Target, a radical SAM protein from a Euryarchaeota archaeon: MKVVILDGYVDEPSNFGVPPYISPYPRYVAGAVRDAGHEWEYVTIDRVRAGHPVAGDLLVLISGPIVPGKYLRSLPISEKEIVHHASAFTGPRVFGGPLARFRYYDDSLIQPFDWVALRDLDAAVYDHLMTGEWTHRDKTMEEWDRWALLGADVVRDRTRFLPDAAD

Starting nanobody (both chains are numbered sequentially): QVQLQESGGGSVQAGGSLRLSCVASGSIDNIINMDWYRQAPGKQRELVAGINDDGFTLYGDFVKGRFTISRDNAKNTVYLQMDSLKPEDTAVYYCAAIVPEIGKKGEIYWGHGTQVTVSS

Modelled complex:
């Protein structure tokens, strides 16, 4: 199974003394996917906007930050884009990230998803890949260590795509 | 399965203060987020403030630093301290809770509301 990880965070380079933002979600999701014996493709919303396809057997969509920030080149994934890409995807779809944990959006946002990760997104993805069921749980200490290691490749891909010194 | 009970509403003069409380009971071990919403007559319900289980807070733009949300996990209670109240803050204030449930994407539970009236 191929899991496409759509990262709703921006690929903002380090400019004007602001350090680059690196979302923690993709590393742990990628690690959980590898631990379950599956493959992943990591894609940012900026690459998708430039024409990269959102293709795989399972969609993991990570919302952008809910903390206000100044963005120079692009915005985090919008609610319209979330609905659009989830609705266009064929296969299971899970919504996660900061916006998933604050329930102040319109219910239409999550309608196209099979699951919303109200606890750890990586753990929900792992449980689904291993059992076919979706869960709300936190990862264990052992899972935290293992998935951080197994997902390290996503940090290297991030650095290659966004070549800065934050790795 | 989760019940929410608001208290602390009432009438106050403009510039005054009120503290709202919302106590959660029932199957409460898994409450992720507790929020305050308000609805004035003829208006849509709007987010006032929210606080998640990690203590991260979010406020509606109209709050402008006048309100403070806080959470006491030991008491399963969320508070809204409302200072510098204005007549336009007059509304029914609702507590809401997000609960992860087995087999569901996430349920939102609403309290019954408490009236806040600010007179000029």
């Amino acid at each position: 199974m191929k899991v496409v990880i759509l990262d709703g965070y921006v690929d903002e380079p380090s400019n004007f003394g602001v350090p680059p933002y690196i979302s923690p979600y993709p590393r742990y999701v990628a690690g959980a996917v590898r631990d379950a014996g599956h493959e992943w493709e990591y894609v940012t919303i900026d690459r998708v906007r430039a024409g990269h396809p959102v293709a795989g057997d399972l969609l993991v969509l990570i919302s952008g930050p809910i903390v206000p920030g100044k963005y120079l080149r692009s915005l985090p994934i919008s609610e319209k884009e979330i609905v659009h890409h989830a609705s266009a995807f064929t296969g299971p779809r899970v919504f996660g990230g900061p916006l998933a944990r604050f329930r102040y959006y319109d219910d239409s946002l999550i309608q196209p998803f099979d699951w919303v990760a109200l606890r750890d997104l990586d753990a929900a993805v792992y449980d689904h890949l291993m059992t076919g069921e979706w869960t709300h749980r936190d990862k264990t200490m052992e899972e935290w260590d293992r998935w951080a290691l197994l997902g390290a490749d996503v940090v290297r891909d991030r650095t290659r795509f966004l070549p800065d010194a934050a790795d | 399965q989760v019940q929410l009970q608001e208290s602390g509403g009432g009438s106050v003069q403009a510039g005054g203060s009120l503290r709202l409380s919302c106590v959660a009971s029932g199957s409460i071990d898994n409450i992720i987020n507790m929020d305050w919403y308000r609805q004035a007559p003829g208006k849509q319900r709007e987010l006032v403030a929210g606080i998640n289980d990690d203590g991260f807070t979010l406020y509606g733009d109209f709050v402008k630093g006048r309100f403070t949300i806080s959470r006491d996990n030991a008491k399963n209670t969320v508070y809204l301290q409302m200072d510098s109240l204005k007549p336009e803050d007059t509304a029914v204030y609702y507590c809401a809770a997000i609960v992860p449930e087995i087999g569901k994407k996430g349920e939102i539970y609403w309290g019954h509301g408490t009236q806040v009236t600010v007179s000029s």

Every structure and binding effect here is a computer prediction, not a measurement.

## Mutant 1

Q: Nanobody I32 rests on target L118 and R119, D53 forms salt bridges with target R101 and R119, and G106 grazes L118. Is I32V/D53H/G106I predicted to bind more strongly than the starting design, or more weakly?

A: Far more weakly, with no reliable binding pose. Histidine cannot supply the negative charge that suits two arginines, a plausible cause.

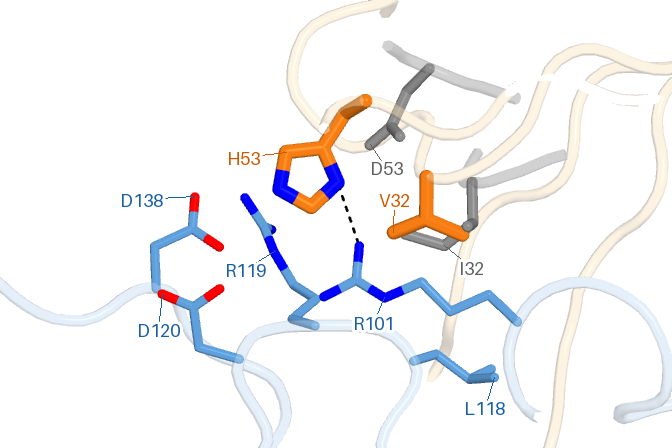
I32V and D53H near target R101, L118 and R119, with old side chains gray, new ones orange and target residues blue. The close-ups each come from a single predicted structure, whose polar contacts are dashed; the discussion ignores those that don't recur across predictions.

## Mutant 2

Q: In CDR3, K105 hydrogen-bonds to the backbone of target I110 and F113. Should I expect I32T/K105S/G106T to leave binding intact, or change it?

A: Expect a large change for the worse, with no dependable pose. Serine is probably too short to reach those backbone oxygens. The starting design remains the lead.

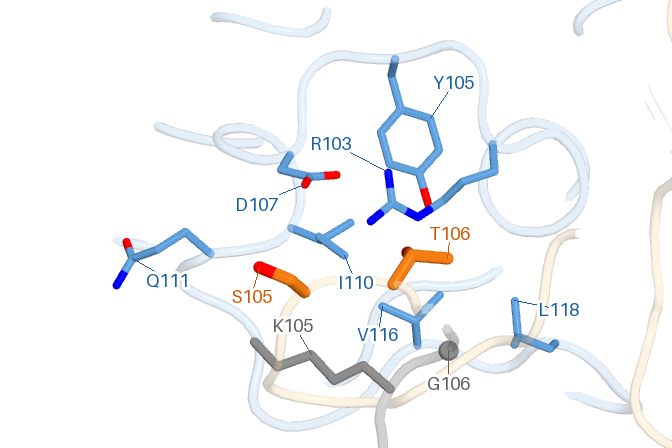
K105S and G106T, overlaid on the earlier pose, near target I110, V116 and L118.

## Mutant 3

Q: N33 lies against target F102, I98 against target R103 and L118, and K104's backbone bonds to target H136. Is N33W/I98W/K104T predicted to disrupt association?

A: Yes, severely, and the pose becomes uncertain. Two tryptophans may crowd sites that held much smaller residues.

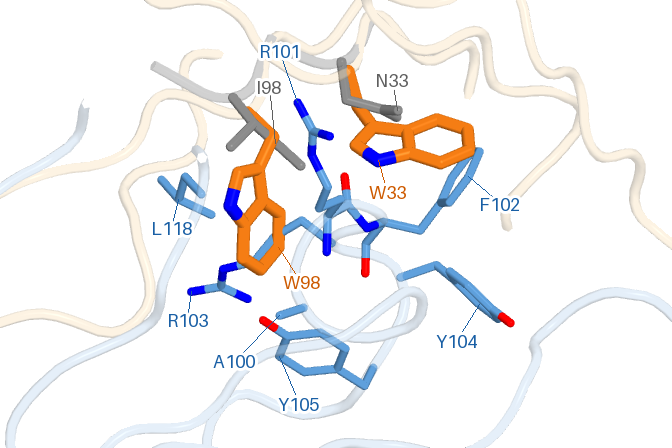
I98W and N33W, overlaid on the earlier pose, near target F102, R103 and L118.

## Mutant 4

Q: G103 skims target W115, while N33 meets target F102 and K105 bonds to the target backbone. Is N33E/G103M/K105I a stronger predicted binder than the current lead, or a weaker one?

A: A much weaker one, with no convincing pose. Isoleucine lacks lysine's hydrogen-bonding tip, though the other mutations could also contribute.

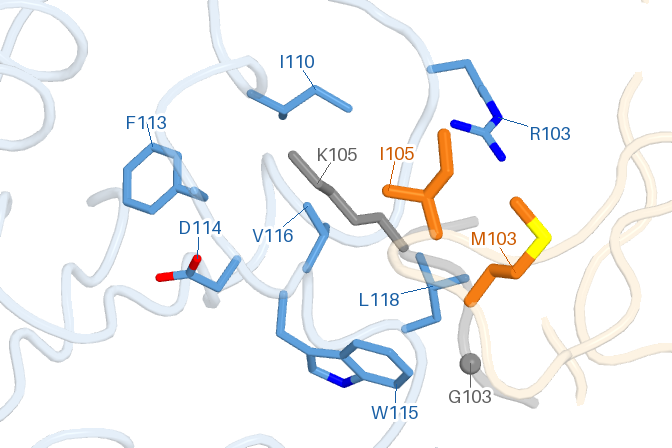
K105I and G103M near target I110, F113 and W115.

## Mutant 5

Q: N33 and CDR2's N52 both contact target F102, and P100 sits against target L118 and H136. Should I expect N33T/N52S/P100A to alter binding?

A: Yes, predicted binding improves, and this becomes the current lead. T33 keeps F102, leans on target R101 and hydrogen-bonds to its backbone. S52 only brushes those two, and A100 retains proline's partners. The new bond may explain the gain, but no mutation is tested alone.

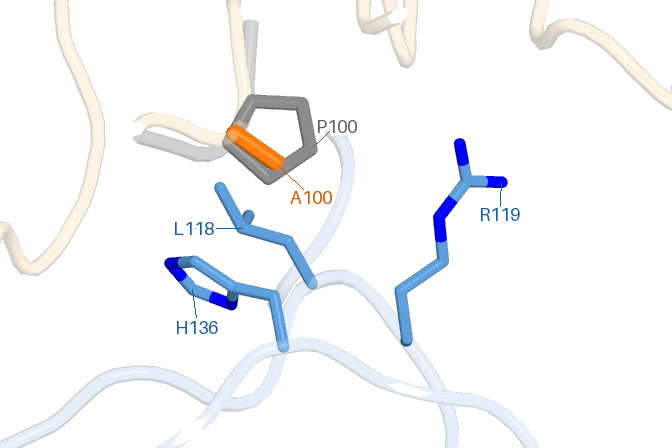
P100A near target L118, R119 and H136.

## Mutant 6

Q: I32 now contacts target R101, L118 and R119; F56 covers target I66 and F102; and I98 meets target F102, R103 and L118. Does I32V/F56D/I98L disrupt association in the model?

A: No, it promotes association and takes the lead. V32 and L98 both settle against R101 and L118. D56 keeps F102 and forms a salt bridge with R101, so charge pairing may help. Evidently V32, also present in mutant 1, can be tolerated.

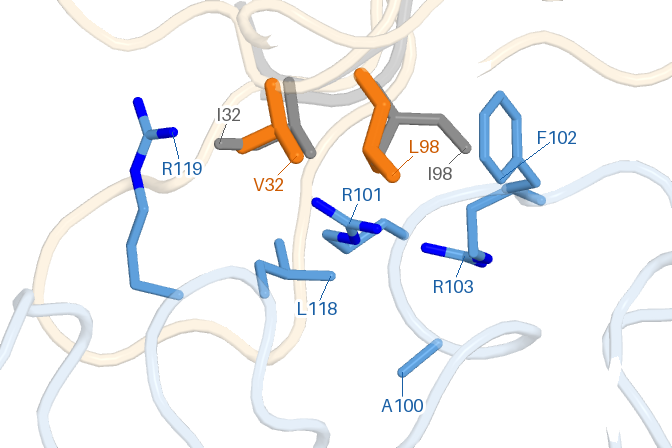
I98L and I32V near target R101, F102 and L118.

## Mutant 7

Q: N30, D35 and G106 lightly touch target R119, F102 and L118, respectively. Does N30S/D35L/G106P model as a stronger binder or a weaker one?

A: A far weaker one. S30 has no lasting contact and L35 remains marginal. P106 gains a backbone bond to target Y104 and several packing partners, but K105 loses target I110 and V116. Rigid proline may pull the loop away from a more valuable grip.

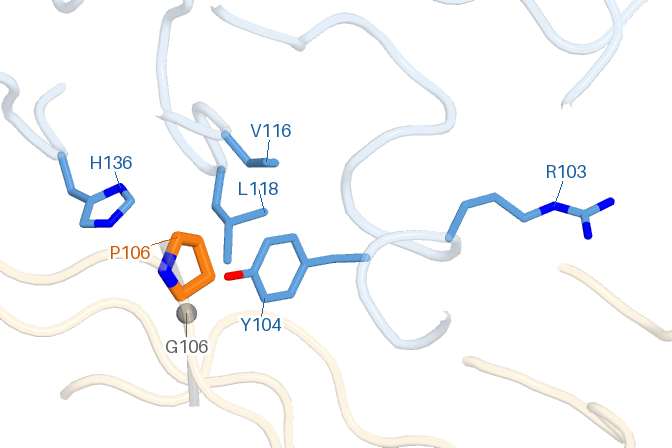
G106P near target Y104, V116, L118 and H136.

## Mutant 8

Q: G50 and S52 graze target F102, and G103 grazes target W115. Should I expect G50F/S52P/G103L to preserve binding or change it?

A: Expect much worse binding, with no trustworthy pose. Lightly touching residues need not have spare room, and losing two glycines while adding proline may also strain the backbone.

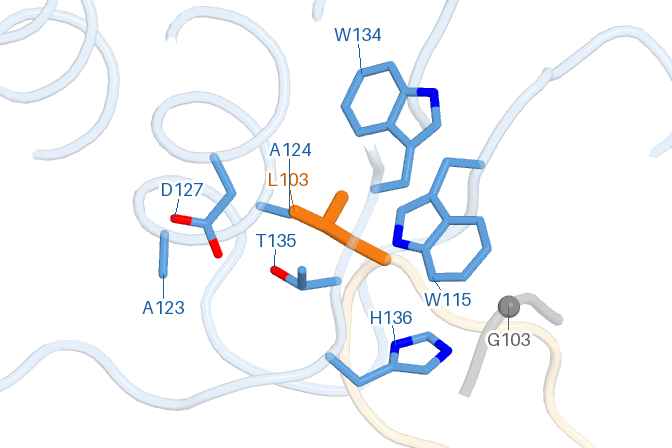
G103L, overlaid on the earlier pose, near target W115, W134 and H136.

## Mutant 9

Q: I31 brushes target R119, K105 bonds to target I110 and F113 while lying along D114 to V116, and I108 has no regular partner. Is I31S/K105N/I108P predicted to disrupt association?

A: Yes, association weakens. All three new residues make only glancing contacts. K104 picks up the bond to I110, and N30 and G103 gain backbone bonds, but T33 and L98 lose interactions with target R101 and K104 loses target H136. Asparagine seems too short to fill lysine's role.

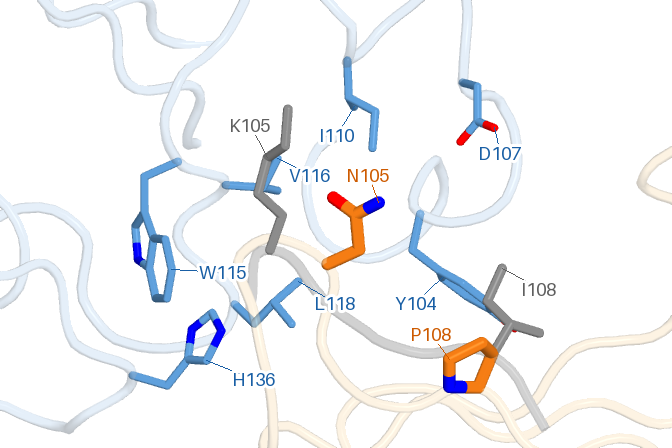
K105N and I108P near target Y104, I110 and V116.

## Mutant 10

Q: T33, D56 and L98 engage target R101 through a hydrogen bond, a salt bridge and packing, respectively. Is T33L/D56Y/L98E predicted to be stronger than the current lead, or weaker?

A: Far weaker, and no pose is reliable. The mutations remove a hydroxyl and a charge near R101 and put an acid beside greasy target L118; any of these could hurt.

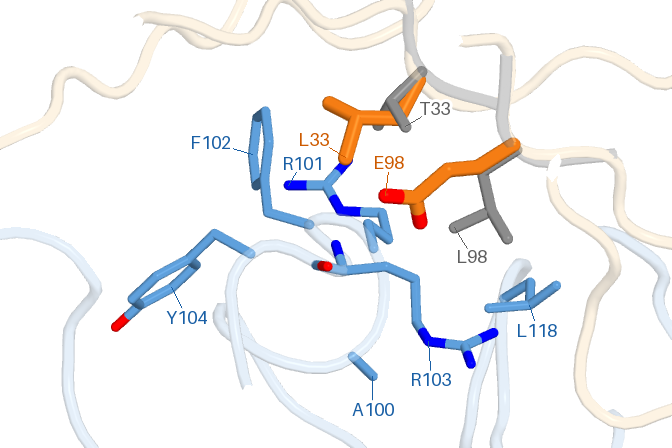
L98E and T33L, overlaid on the earlier pose, near target R101, F102 and L118.

## Mutant 11

Q: I28 in CDR1 and I102 and E107 in CDR3 make no sustained target contact. Should I expect I28T/I102T/E107T to leave binding unchanged?

A: No, predicted binding improves, making this the current lead. The threonines also stay clear of the target, while D56 gains contact with target I66. The contacts do not really explain the improvement.

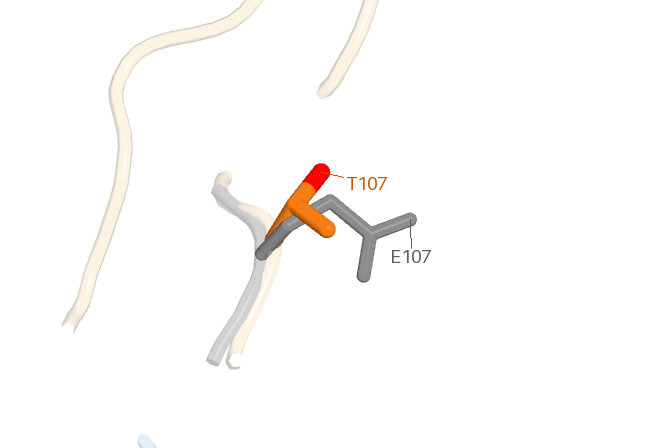
E107T, with no target residue close enough to draw.

## Mutant 12

Q: D35 skims target F102, A96 has no steady partner, and A100 nestles against target L118 and H136. Does D35N/A96R/A100F disrupt the modelled association?

A: Yes, greatly. N35 still skims F102, R96 bonds to target R103's backbone, and T33 adds packing against target R101. However, F100 keeps only H136, and D56 loses target I66. The ring may be too large for the spot beside L118.

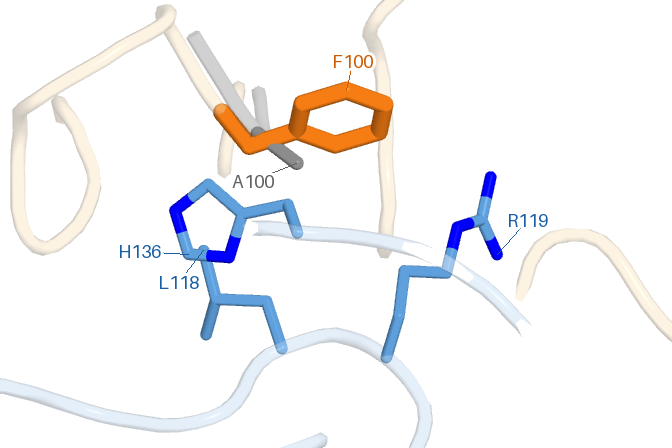
A100F near target L118, R119 and H136.

## Mutant 13

Q: D29 grazes target R119, T33 bonds to target R101 and rests on F102, and S52 grazes F102. Is D29L/T33S/S52F a stronger predicted binder or a weaker one?

A: A much weaker one, without a credible pose. S33 keeps a hydroxyl but loses the methyl available for packing, and F52 may crowd the target.

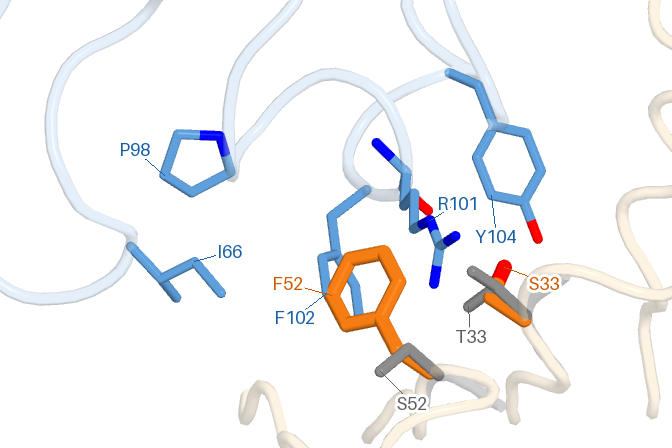
T33S and S52F, overlaid on the earlier pose, near target R101 and F102.

## Mutant 14

Q: In CDR2, G50 and S52 brush target F102, and L58 lies against target I66 and F102. Should I expect G50R/S52A/L58I to leave binding intact?

A: No, expect it to worsen. R50 contacts F102 and bonds to its backbone, A52 stays peripheral, and I58 loses I66. K105 and G106 gain backbone bonds, but T33 loses target R101 and F102, and D56 loses I66. Arginine may be displacing T33.

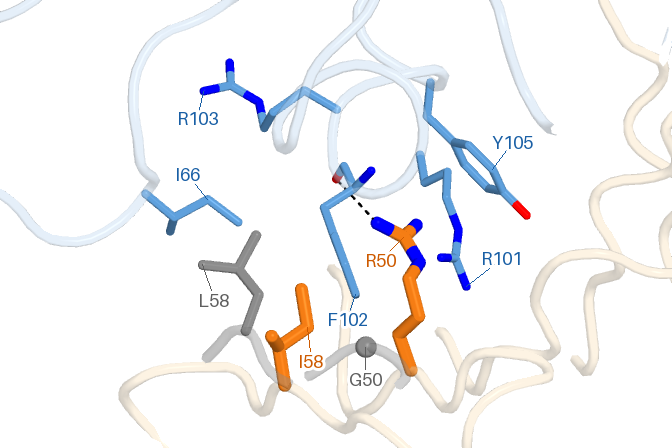
L58I and G50R near target I66, R101 and F102.

## Mutant 15

Q: D53 pairs with target R101 and R119, while L98 and A100 both touch target L118. Is D53N/L98P/A100N predicted to disrupt association?

A: Yes, severely, leaving the pose in doubt. N53 keeps aspartate's shape without its charge, P98 may distort CDR3, and polar N100 probably suits L118 poorly.

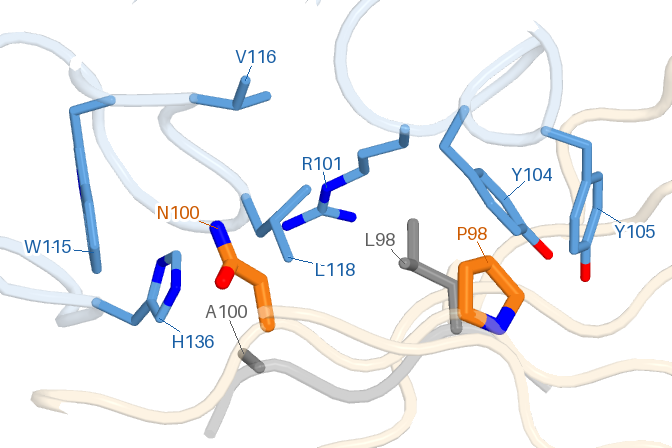
A100N and L98P, overlaid on the earlier pose, near target R101, L118 and H136.

## Mutant 16

Q: T33 and D53 hold target R101, and S52 skims target F102. Does T33Q/S52Y/D53E model as stronger than the current lead, or weaker?

A: Far weaker, with no dependable pose. E53 keeps the negative charge, but all three side chains grow, suggesting that this region has little room.

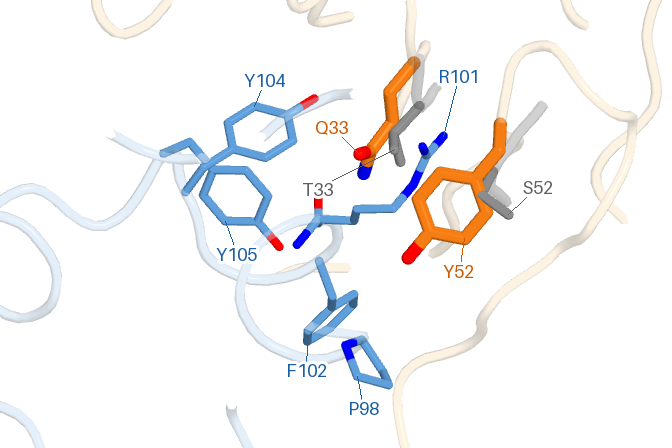
T33Q and S52Y near target R101, F102 and Y104.

## What the target wants

Mutant 11 is the best design overall, combining its mutations with those of mutants 5 and 6. It has a confidently modelled interface and is predicted to bind far better than the starting nanobody.

Final sequence: QVQLQESGGGSVQAGGSLRLSCVASGSTDNIVTMDWYRQAPGKQRELVAGISDDGDTLYGDFVKGRFTISRDNAKNTVYLQMDSLKPEDTAVYYCAALVAETGKKGTIYWGHGTQVTVSS

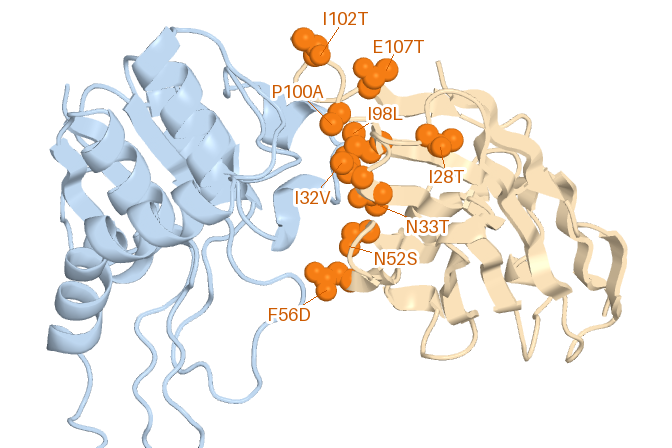
The final complex, with the target pale blue, the nanobody pale orange and side chains that differ from the start as orange spheres.

Because mutations always come in threes, preferences at single positions are inferences. The predictions favor aspartates at nanobody positions 53 and 54, both pairing with target R101 and D53 also with R119. They favor threonine at 33, bonding to R101's backbone, and serine at 52. D56 and L58 cover target I66 and F102, although D56's earlier salt bridge is absent from the final model.

Around target L118, the models prefer modest nonpolar side chains: V32, L98 and A100. K105 supplies a long, positive side chain that reaches the backbone of target I110 and F113, while K104's backbone holds target H136. I108 and framework W110 rest on target Y105.

The predictions argue against bulky residues at 33, 52 and 100, replacing D53 or K105, and substituting the glycines at 50, 103 and 106. New hydrogen bonds are no guarantee of better predicted binding when established contacts are lost in exchange.